Biochemist: This site on a tetratricopeptide repeat-containing protein mixes acidic side chains, histidines and aromatic rings with small residues that offer little to grip. How does a 75-residue minibinder hold on to such a patchwork?

The target sequence: MIMDNFIKSLDSDHPPSPISIYLQALWYDAKGNWEQAHQLVQDIETAEGSLIHAYLHRKEGDIANAGYWYRRAGKLLPEISLKQEWENIVKAFLL

The starting binder: MTKFEQLAQAVREAIDEALRTDDAELVRRLVREMRRIGAEAKRSPELTAAEKTTVDALIIQLYEVAPARHGIPPP

Structure prediction before any mutation:
């Protein structure tokens, strides 16, 4: 799936299927359903899950919580915009 | 006590308790409270930027203690 098709899928009521749980979380986040996105990743222990978890807390403004999850992902707190981070994460998972 | 002192003291007490206790459920409640305290500090006009940074730094300390000692990550 390419980025333009993933973005276009946001016009639908359901995420594309099949896609990874990571892409599902990023899809729900972009739909404005932060709670569903958080629920999908909150118990995931991988670096990938931790990165999305961190992004969600940065988006909501809980920088202390975000910092914990960025460290679990092996990353520093980003200085790029939330929009650019979302796009970078989606691109990484679509490859 | 100022608003800053109230919030900072609450976080320091949570850190001390997380270091002392064997009660994982108590620590889970303390960790959940940090979202409320952080939000209150962020929105409060009574705290300076430096004071808000200090409250965040204290919350970060609890977020290091709780996973390390009790296996309880931030939510």
């Amino acid at each position: 799936m390419i980025m333009d098709n993933f973005i276009k899928s946001l016009d639908s009521d359901h995420p594309p299927s099949p896609i990874s749980i990571y892409l599902q979380a990023l899809w729900y986040d972009a739909k404005g359903n932060w709670e569903q996105a958080h629920q999908l990743v909150q118990d995931i222990e991988t670096a990938e899950g931790s990165l999305i978890h961190a992004y969600l807390h940065r988006k909501e403004g809980d920088i202390a919580n975000a910092g914990y999850w960025y460290r679990r992902a092996g990353k520093l707190l980003p200085e790029i915009s939330l929009k650019q981070e979302w796009e970078n994460i989606v691109k990484a998972f679509l490859l | 006590m100022t608003k800053f002192e109230q919030l900072a003291q609450a976080v320091r007490e949570a850190i001390d308790e997380a270091l002392r206790t064997d009660d994982a459920e108590l620590v889970r409640r303390l960790v959940r409270e940090m979202r409320r305290i952080g939000a209150e500090a962020k929105r409060s006009p009574e705290l300076t930027a430096a004071e808000k940074t200090t409250v965040d730094a204290l919350i970060i300390q609890l977020y290091e203690v709780a996973p390390a000692r009790h296996g309880i990550p931030p939510p």

Structural biologist: We can follow it swap by swap, comparing each trial with the baseline, the best design so far. Every structure and every effect on binding here is computed, not measured.

Biochemist: The first trial pairs K42Y with Y63F. Binder Lys42, in helix 2, grazes target Glu60 and Gly61, while binder Tyr63, in helix 3, rests on target Ala64 and Asn65. What is expected?

Structural biologist: Binding is likely much impaired, and the model finds no reliable placement for the binder. Losing either the lysine's charge or the tyrosine's hydroxyl could be responsible.

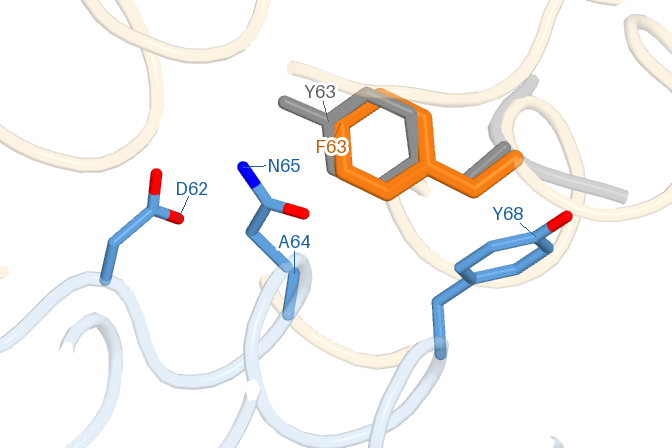
Y63F near target Asp62, Ala64, Asn65 and Tyr68, with the old side chain gray, the new one orange and target residues blue. The close-ups each come from a single predicted structure, whose polar contacts are dashed; the text counts only contacts that most of the models share.

Biochemist: In helix 3, binder Pro67 lies against target Tyr68. Is P67E an upgrade or a downgrade?

Structural biologist: A predicted downgrade, with the binder's position left uncertain. A long, charged side chain may be a poor neighbour for that ring.

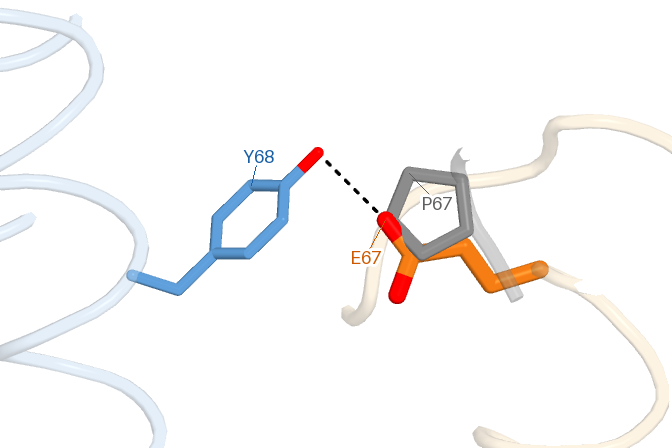
P67E beside target Tyr68.

Biochemist: Take K42R with D56L. Binder Lys42 has its light touch on target Glu60 and Gly61, and Asp56, in the binder's helix 3, just reaches target Ala64. Does the complex form more readily?

Structural biologist: Complex formation is predicted to be strongly disfavoured, and no clear arrangement emerges. Arginine keeps the positive charge, so charge at binder position 42 is apparently not enough for this pair, though the leucine could be the problem.

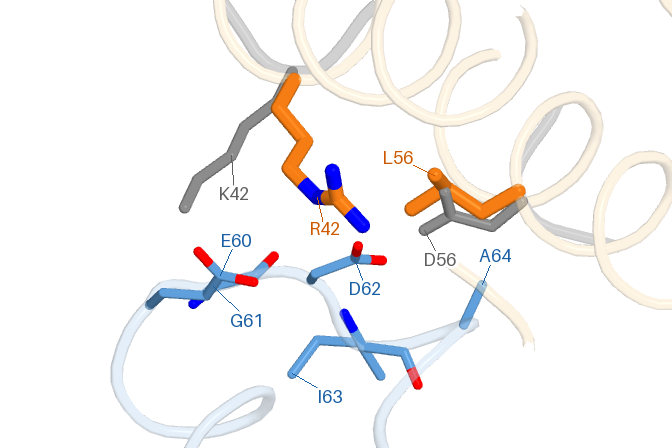
K42R and D56L, laid onto the earlier design's pose, near target Glu60, Gly61, Asp62, Ile63 and Ala64.

Biochemist: K42Q changes that lysine again, alongside P74E in the binder's tail, where Pro74 leans on target Tyr68. Tighter, looser or the same?

Structural biologist: Much looser, by prediction, with no dependable docking. The pair removes a positive charge and adds a negative one near a partly acidic site, and it probably loosens the tail too. Their shares can't be separated.

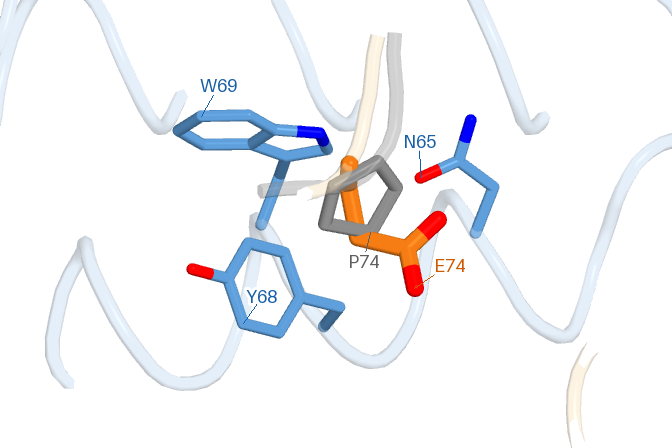
P74E near target Asn65, Tyr68 and Trp69.

Biochemist: Binder Ile59 and Tyr63 both cover target Ala64 from helix 3, and the tyrosine also meets target Asn65. How does I59M with Y63R compare?

Structural biologist: Likely far weaker than the baseline, and the binder has no settled position. Two flexible chains may cover a small methyl group less well than a branched side chain and a ring.

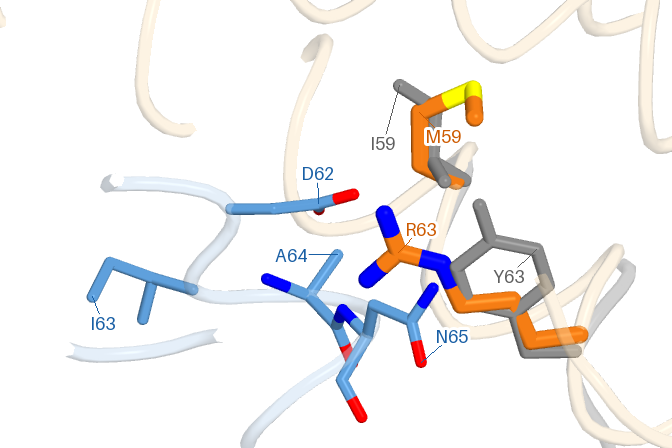
Y63R and I59M, laid onto the earlier design's pose, near target Asp62, Ile63, Ala64 and Asn65.

Biochemist: The binder ends at Pro75, whose backbone hydrogen-bonds to target His57 and Asn65. Is P75A a step up or down?

Structural biologist: A step down in predicted binding. The backbone now bonds to target His38, His53 and His57, letting go of Asn65. Those contacts alone don't explain the decline.

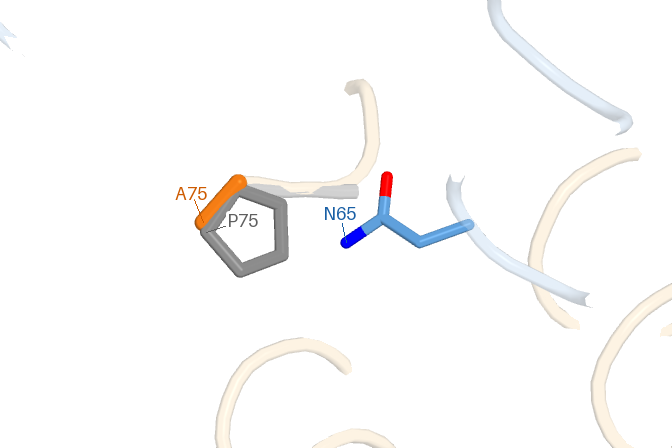
P75A beside target Asn65.

Biochemist: In the same tail, binder Pro73 sits against target Tyr68 and Trp69, and Pro74 against Tyr68. What do P73M and P74W together do to the complex?

Structural biologist: They are predicted to disfavour it heavily, leaving no trustworthy pose. Proline restricts the backbone and stacks well on aromatic rings, and larger greasy side chains may replace neither function.

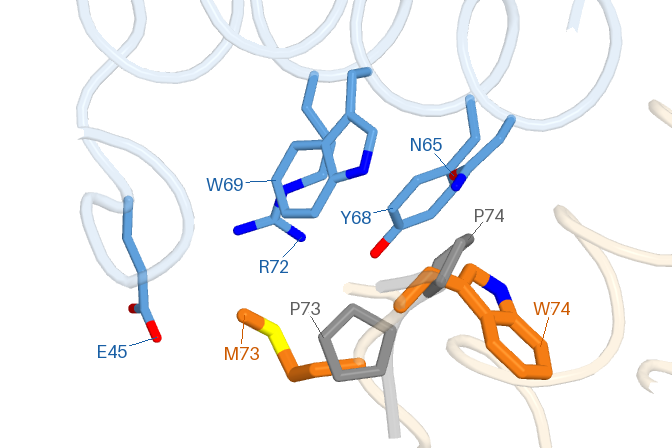
P74W and P73M near target Glu45, Asn65, Tyr68, Trp69 and Arg72.

Biochemist: And your verdict on P74A alone, at that contact with target Tyr68?

Structural biologist: Far looser in the model, again without a definite pose. This isolates binder Pro74: even a small replacement is costly, which suggests its ring or its stiffness matters.

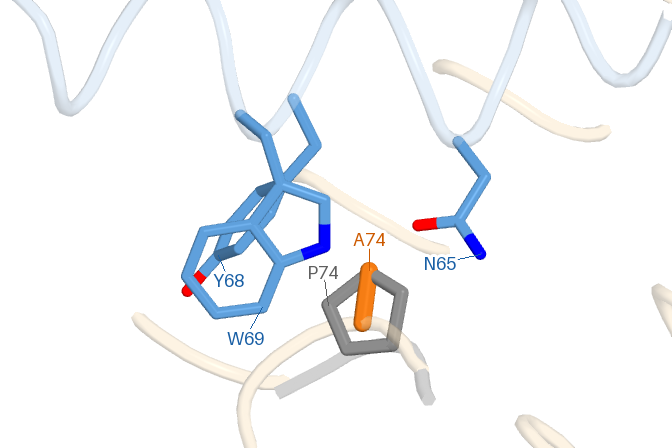
P74A near target Asn65, Tyr68 and Trp69.

Biochemist: What is expected of P73Y, where the binder's proline touches target Tyr68 and Trp69?

Structural biologist: Likely comparable binding, so the baseline stays. The tyrosine meets the same rings, binder Asp56 settles on target Ala64, and binder Tyr63 and Glu64 reach target Tyr68. Another ring seems acceptable here, but the added contacts bring no clear benefit.

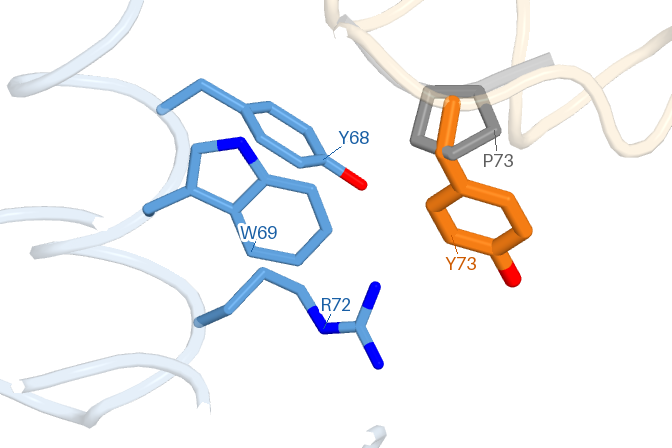
P73Y near target Tyr68, Trp69 and Arg72.

Biochemist: Binder Glu13 in helix 1 and Glu33 in helix 2 have no lasting contact with the target. Is E13D with E33L an upgrade?

Structural biologist: It is a large predicted downgrade, and the docking becomes uncertain. Interface contacts can't account for that. Aspartate suits helices less well than glutamate, so an effect on the binder's own fold is possible.

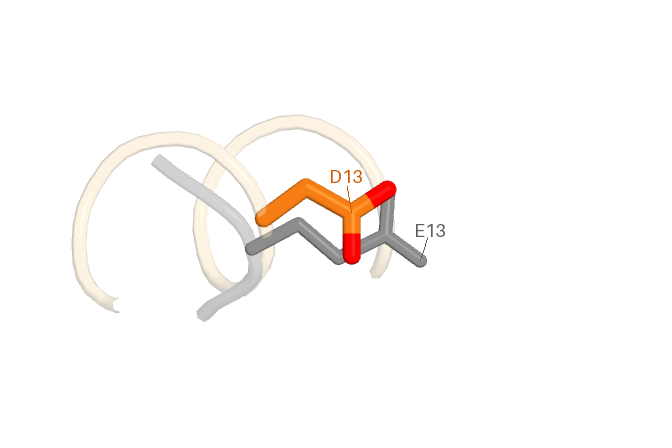
E13D, with no target residue close enough to be drawn.

Biochemist: Y63Q alone changes the binder's ring over target Ala64 and Asn65. What happens to complex formation?

Structural biologist: It is predicted to suffer badly, with no convincing placement. Glutamine can hydrogen-bond but lacks a broad, flat face. Since the phenylalanine pair also fared poorly, the whole tyrosine may matter, although only this swap tests it alone.

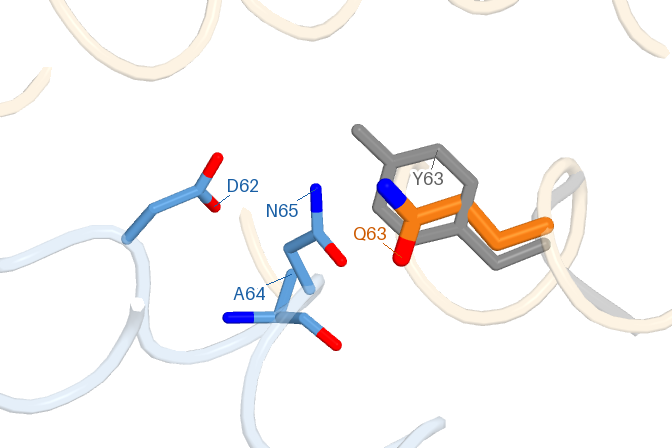
Y63Q, laid onto the earlier design's pose, near target Asp62, Ala64 and Asn65.

Biochemist: P67S returns to the helix 3 proline against target Tyr68. Tighter or looser?

Structural biologist: Much tighter, as predicted binding goes, and it becomes the baseline. Ser67 keeps the contact with target Tyr68 and adds a hydrogen bond to it. Binder Lys42 now bonds to the backbone of target Gly61, while binder Asp56 and Ile60 settle against target Ala64 and Gly67, respectively. Glutamate also removed the proline and did worse, so the likely advantage is serine's small size and hydroxyl.

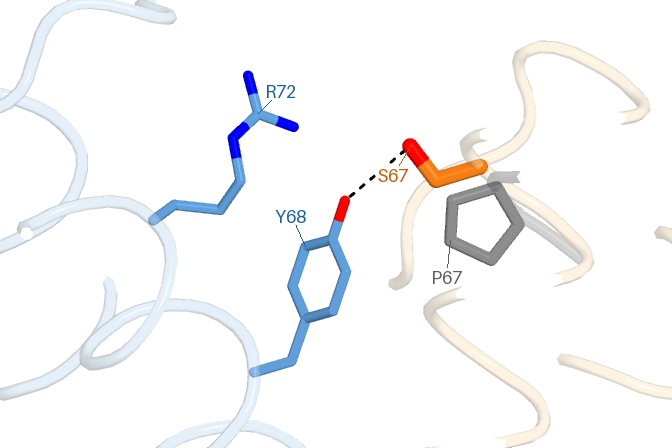
P67S near target Tyr68 and Arg72.

Biochemist: In this baseline, Ile60 of the binder's helix 3 spans target Ala64, Gly67 and Arg71, and binder Pro74 touches target Asn65 and Tyr68. How does I60W with P74V fare?

Structural biologist: Binding is likely severely impaired, and the pose is no longer well defined. Tryptophan may crowd the target helix, but losing Pro74 could be enough, given the alanine result.

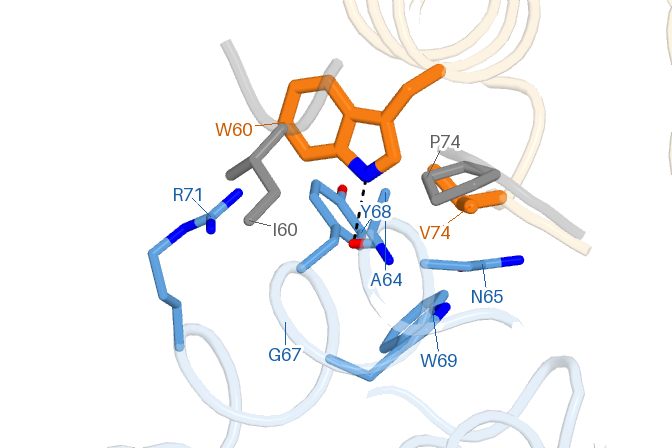
P74V and I60W near target Ala64, Asn65, Gly67, Tyr68, Trp69 and Arg71.

Biochemist: Now R35K with P75Q. Binder Arg35, in helix 2, forms salt bridges with target Glu60 and Asp62, and the backbone of binder Pro75 bonds to target His57 and Asn65. Upgrade or downgrade?

Structural biologist: A predicted upgrade, and both swaps join Ser67 in the baseline. Lys35 pairs only with target Asp62, and the backbone of Gln75 bonds to target His38, His53 and His57. Alanine reached those same histidines and lost ground, so these bonds alone don't explain the gain, and neither swap can claim it individually.

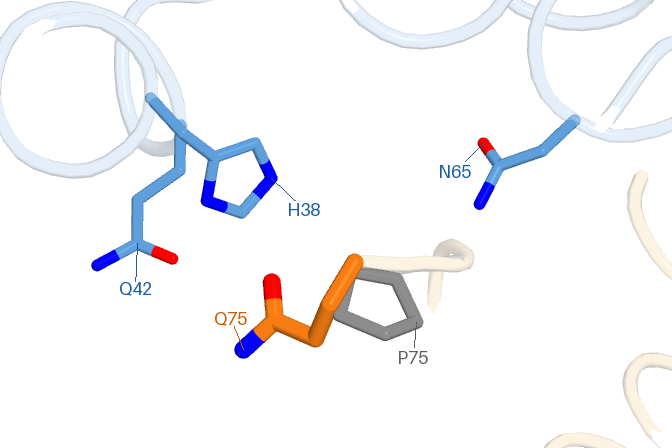
P75Q near target His38, Gln42 and Asn65.

Biochemist: Binder Asp56 now rests against target Ile63 and Ala64. Does D56N affect complex formation?

Structural biologist: It is predicted to leave it about the same, so the aspartate stays. Asparagine keeps the contact with target Ala64 but not Ile63. The negative charge appears dispensable.

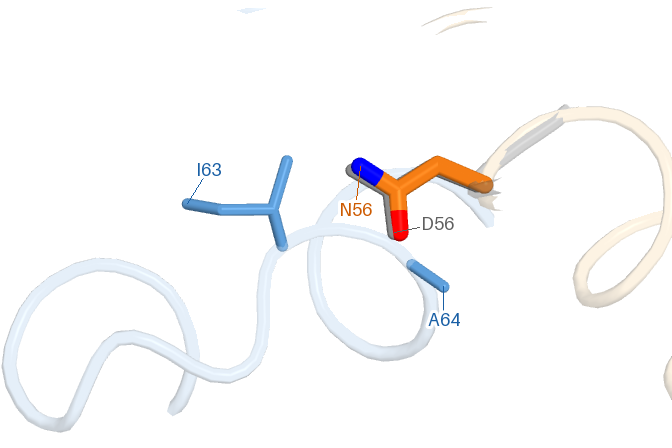
D56N near target Ile63 and Ala64.

Biochemist: What about I60K, at the binder's isoleucine across target Ala64, Gly67 and Arg71?

Structural biologist: Looser, the model predicts. Lysine touches target Gly67 and Tyr68 but leaves Ala64, and brings its charge close to target Arg71. Binder Glu64 gains contact with that arginine, while binder Lys42 loses its bond to target Gly61. Repulsion and poorer nonpolar cover plausibly both contribute.

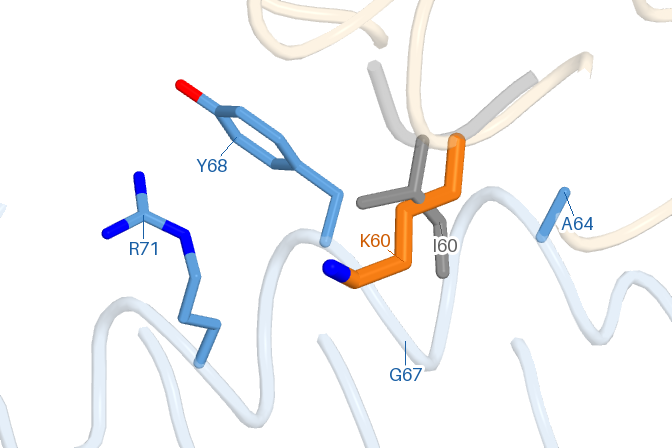
I60K near target Ala64, Gly67, Tyr68 and Arg71.

Biochemist: K35L changes the binder's partner for target Asp62, and I60V shortens that same isoleucine. Where does the pair stand against the baseline?

Structural biologist: Likely far below it in binding. Leucine can't form a salt bridge and only skims target Asp62. Valine keeps target Ala64 but falls short of Gly67 and Arg71, and binder Asp56 slips off target Ile63. Lost charge pairing and lost reach are both reasonable suspects.

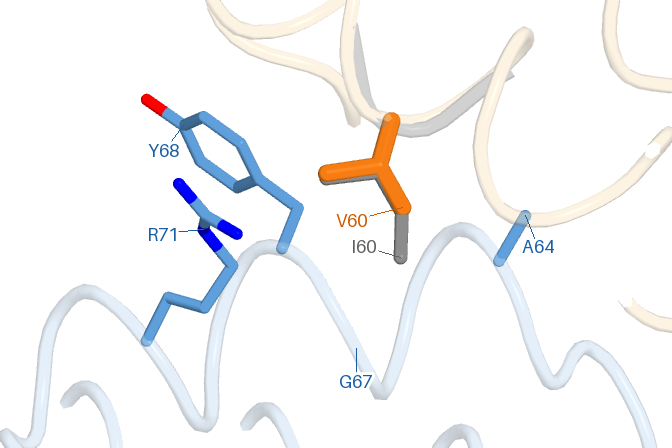
I60V near target Ala64, Gly67, Tyr68 and Arg71.

Biochemist: And D56Y, where the binder's aspartate meets target Ile63 and Ala64: up or down?

Structural biologist: Neither; it is a sideways move in the predictions and isn't kept. Tyrosine touches the same residues. With asparagine also tolerated, this position seems permissive, although leucine appeared in a poorly performing pair.

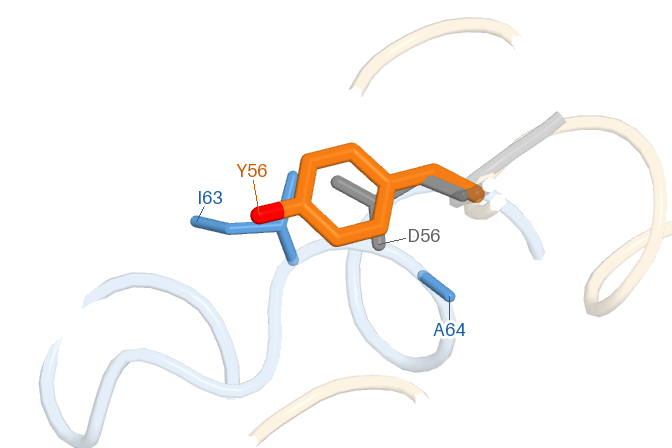
D56Y near target Ile63 and Ala64.

Biochemist: Which design is best overall, then?

Structural biologist: The one carrying R35K, P67S and P75Q. It is predicted to bind far better than the start, with a confidently modelled interface.

Its sequence: MTKFEQLAQAVREAIDEALRTDDAELVRRLVREMKRIGAEAKRSPELTAAEKTTVDALIIQLYEVASARHGIPPQ

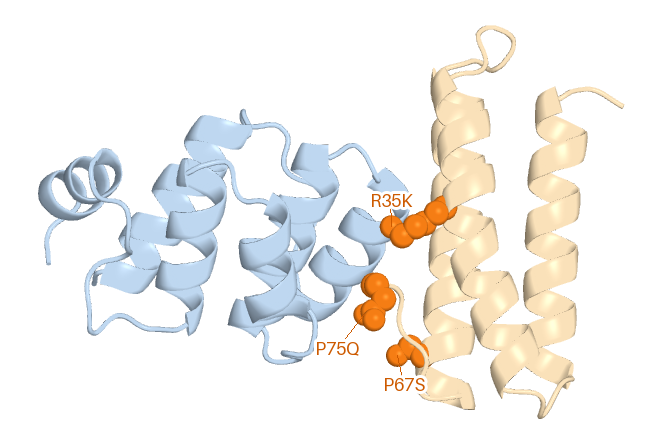
The final complex, with the target pale blue, the binder pale orange and the side chains that differ from the start as orange spheres.

Biochemist: So what does this target want from a binder?

Structural biologist: The predictions favour close cover of target Ala64 and Tyr68. Binder Ile59, Ile60 and Tyr63 supply nonpolar and aromatic surface over the alanine. Tyr68 is met by binder Tyr63, a small hydrogen-bonding serine at 67, and tail rings: proline or tyrosine at 73, and proline at 74.

Polar contacts surround that centre. Binder Lys35 pairs with target Asp62, binder Lys42 bonds to the backbone of target Gly61, and binder Glu64 pairs with target Arg71. The backbone of the binder's terminal Gln75 reaches the target's histidines, while binder position 56 allows some variety.

The predictions argue against replacing binder Pro74 or Tyr63, and against glutamate at 67, alanine at 75, or a positive charge at 60 beside target Arg71. Paired swaps also suggest caution about losing the binder's lysines at 35 and 42, resizing Ile60, or assuming that residues away from the interface are free to change.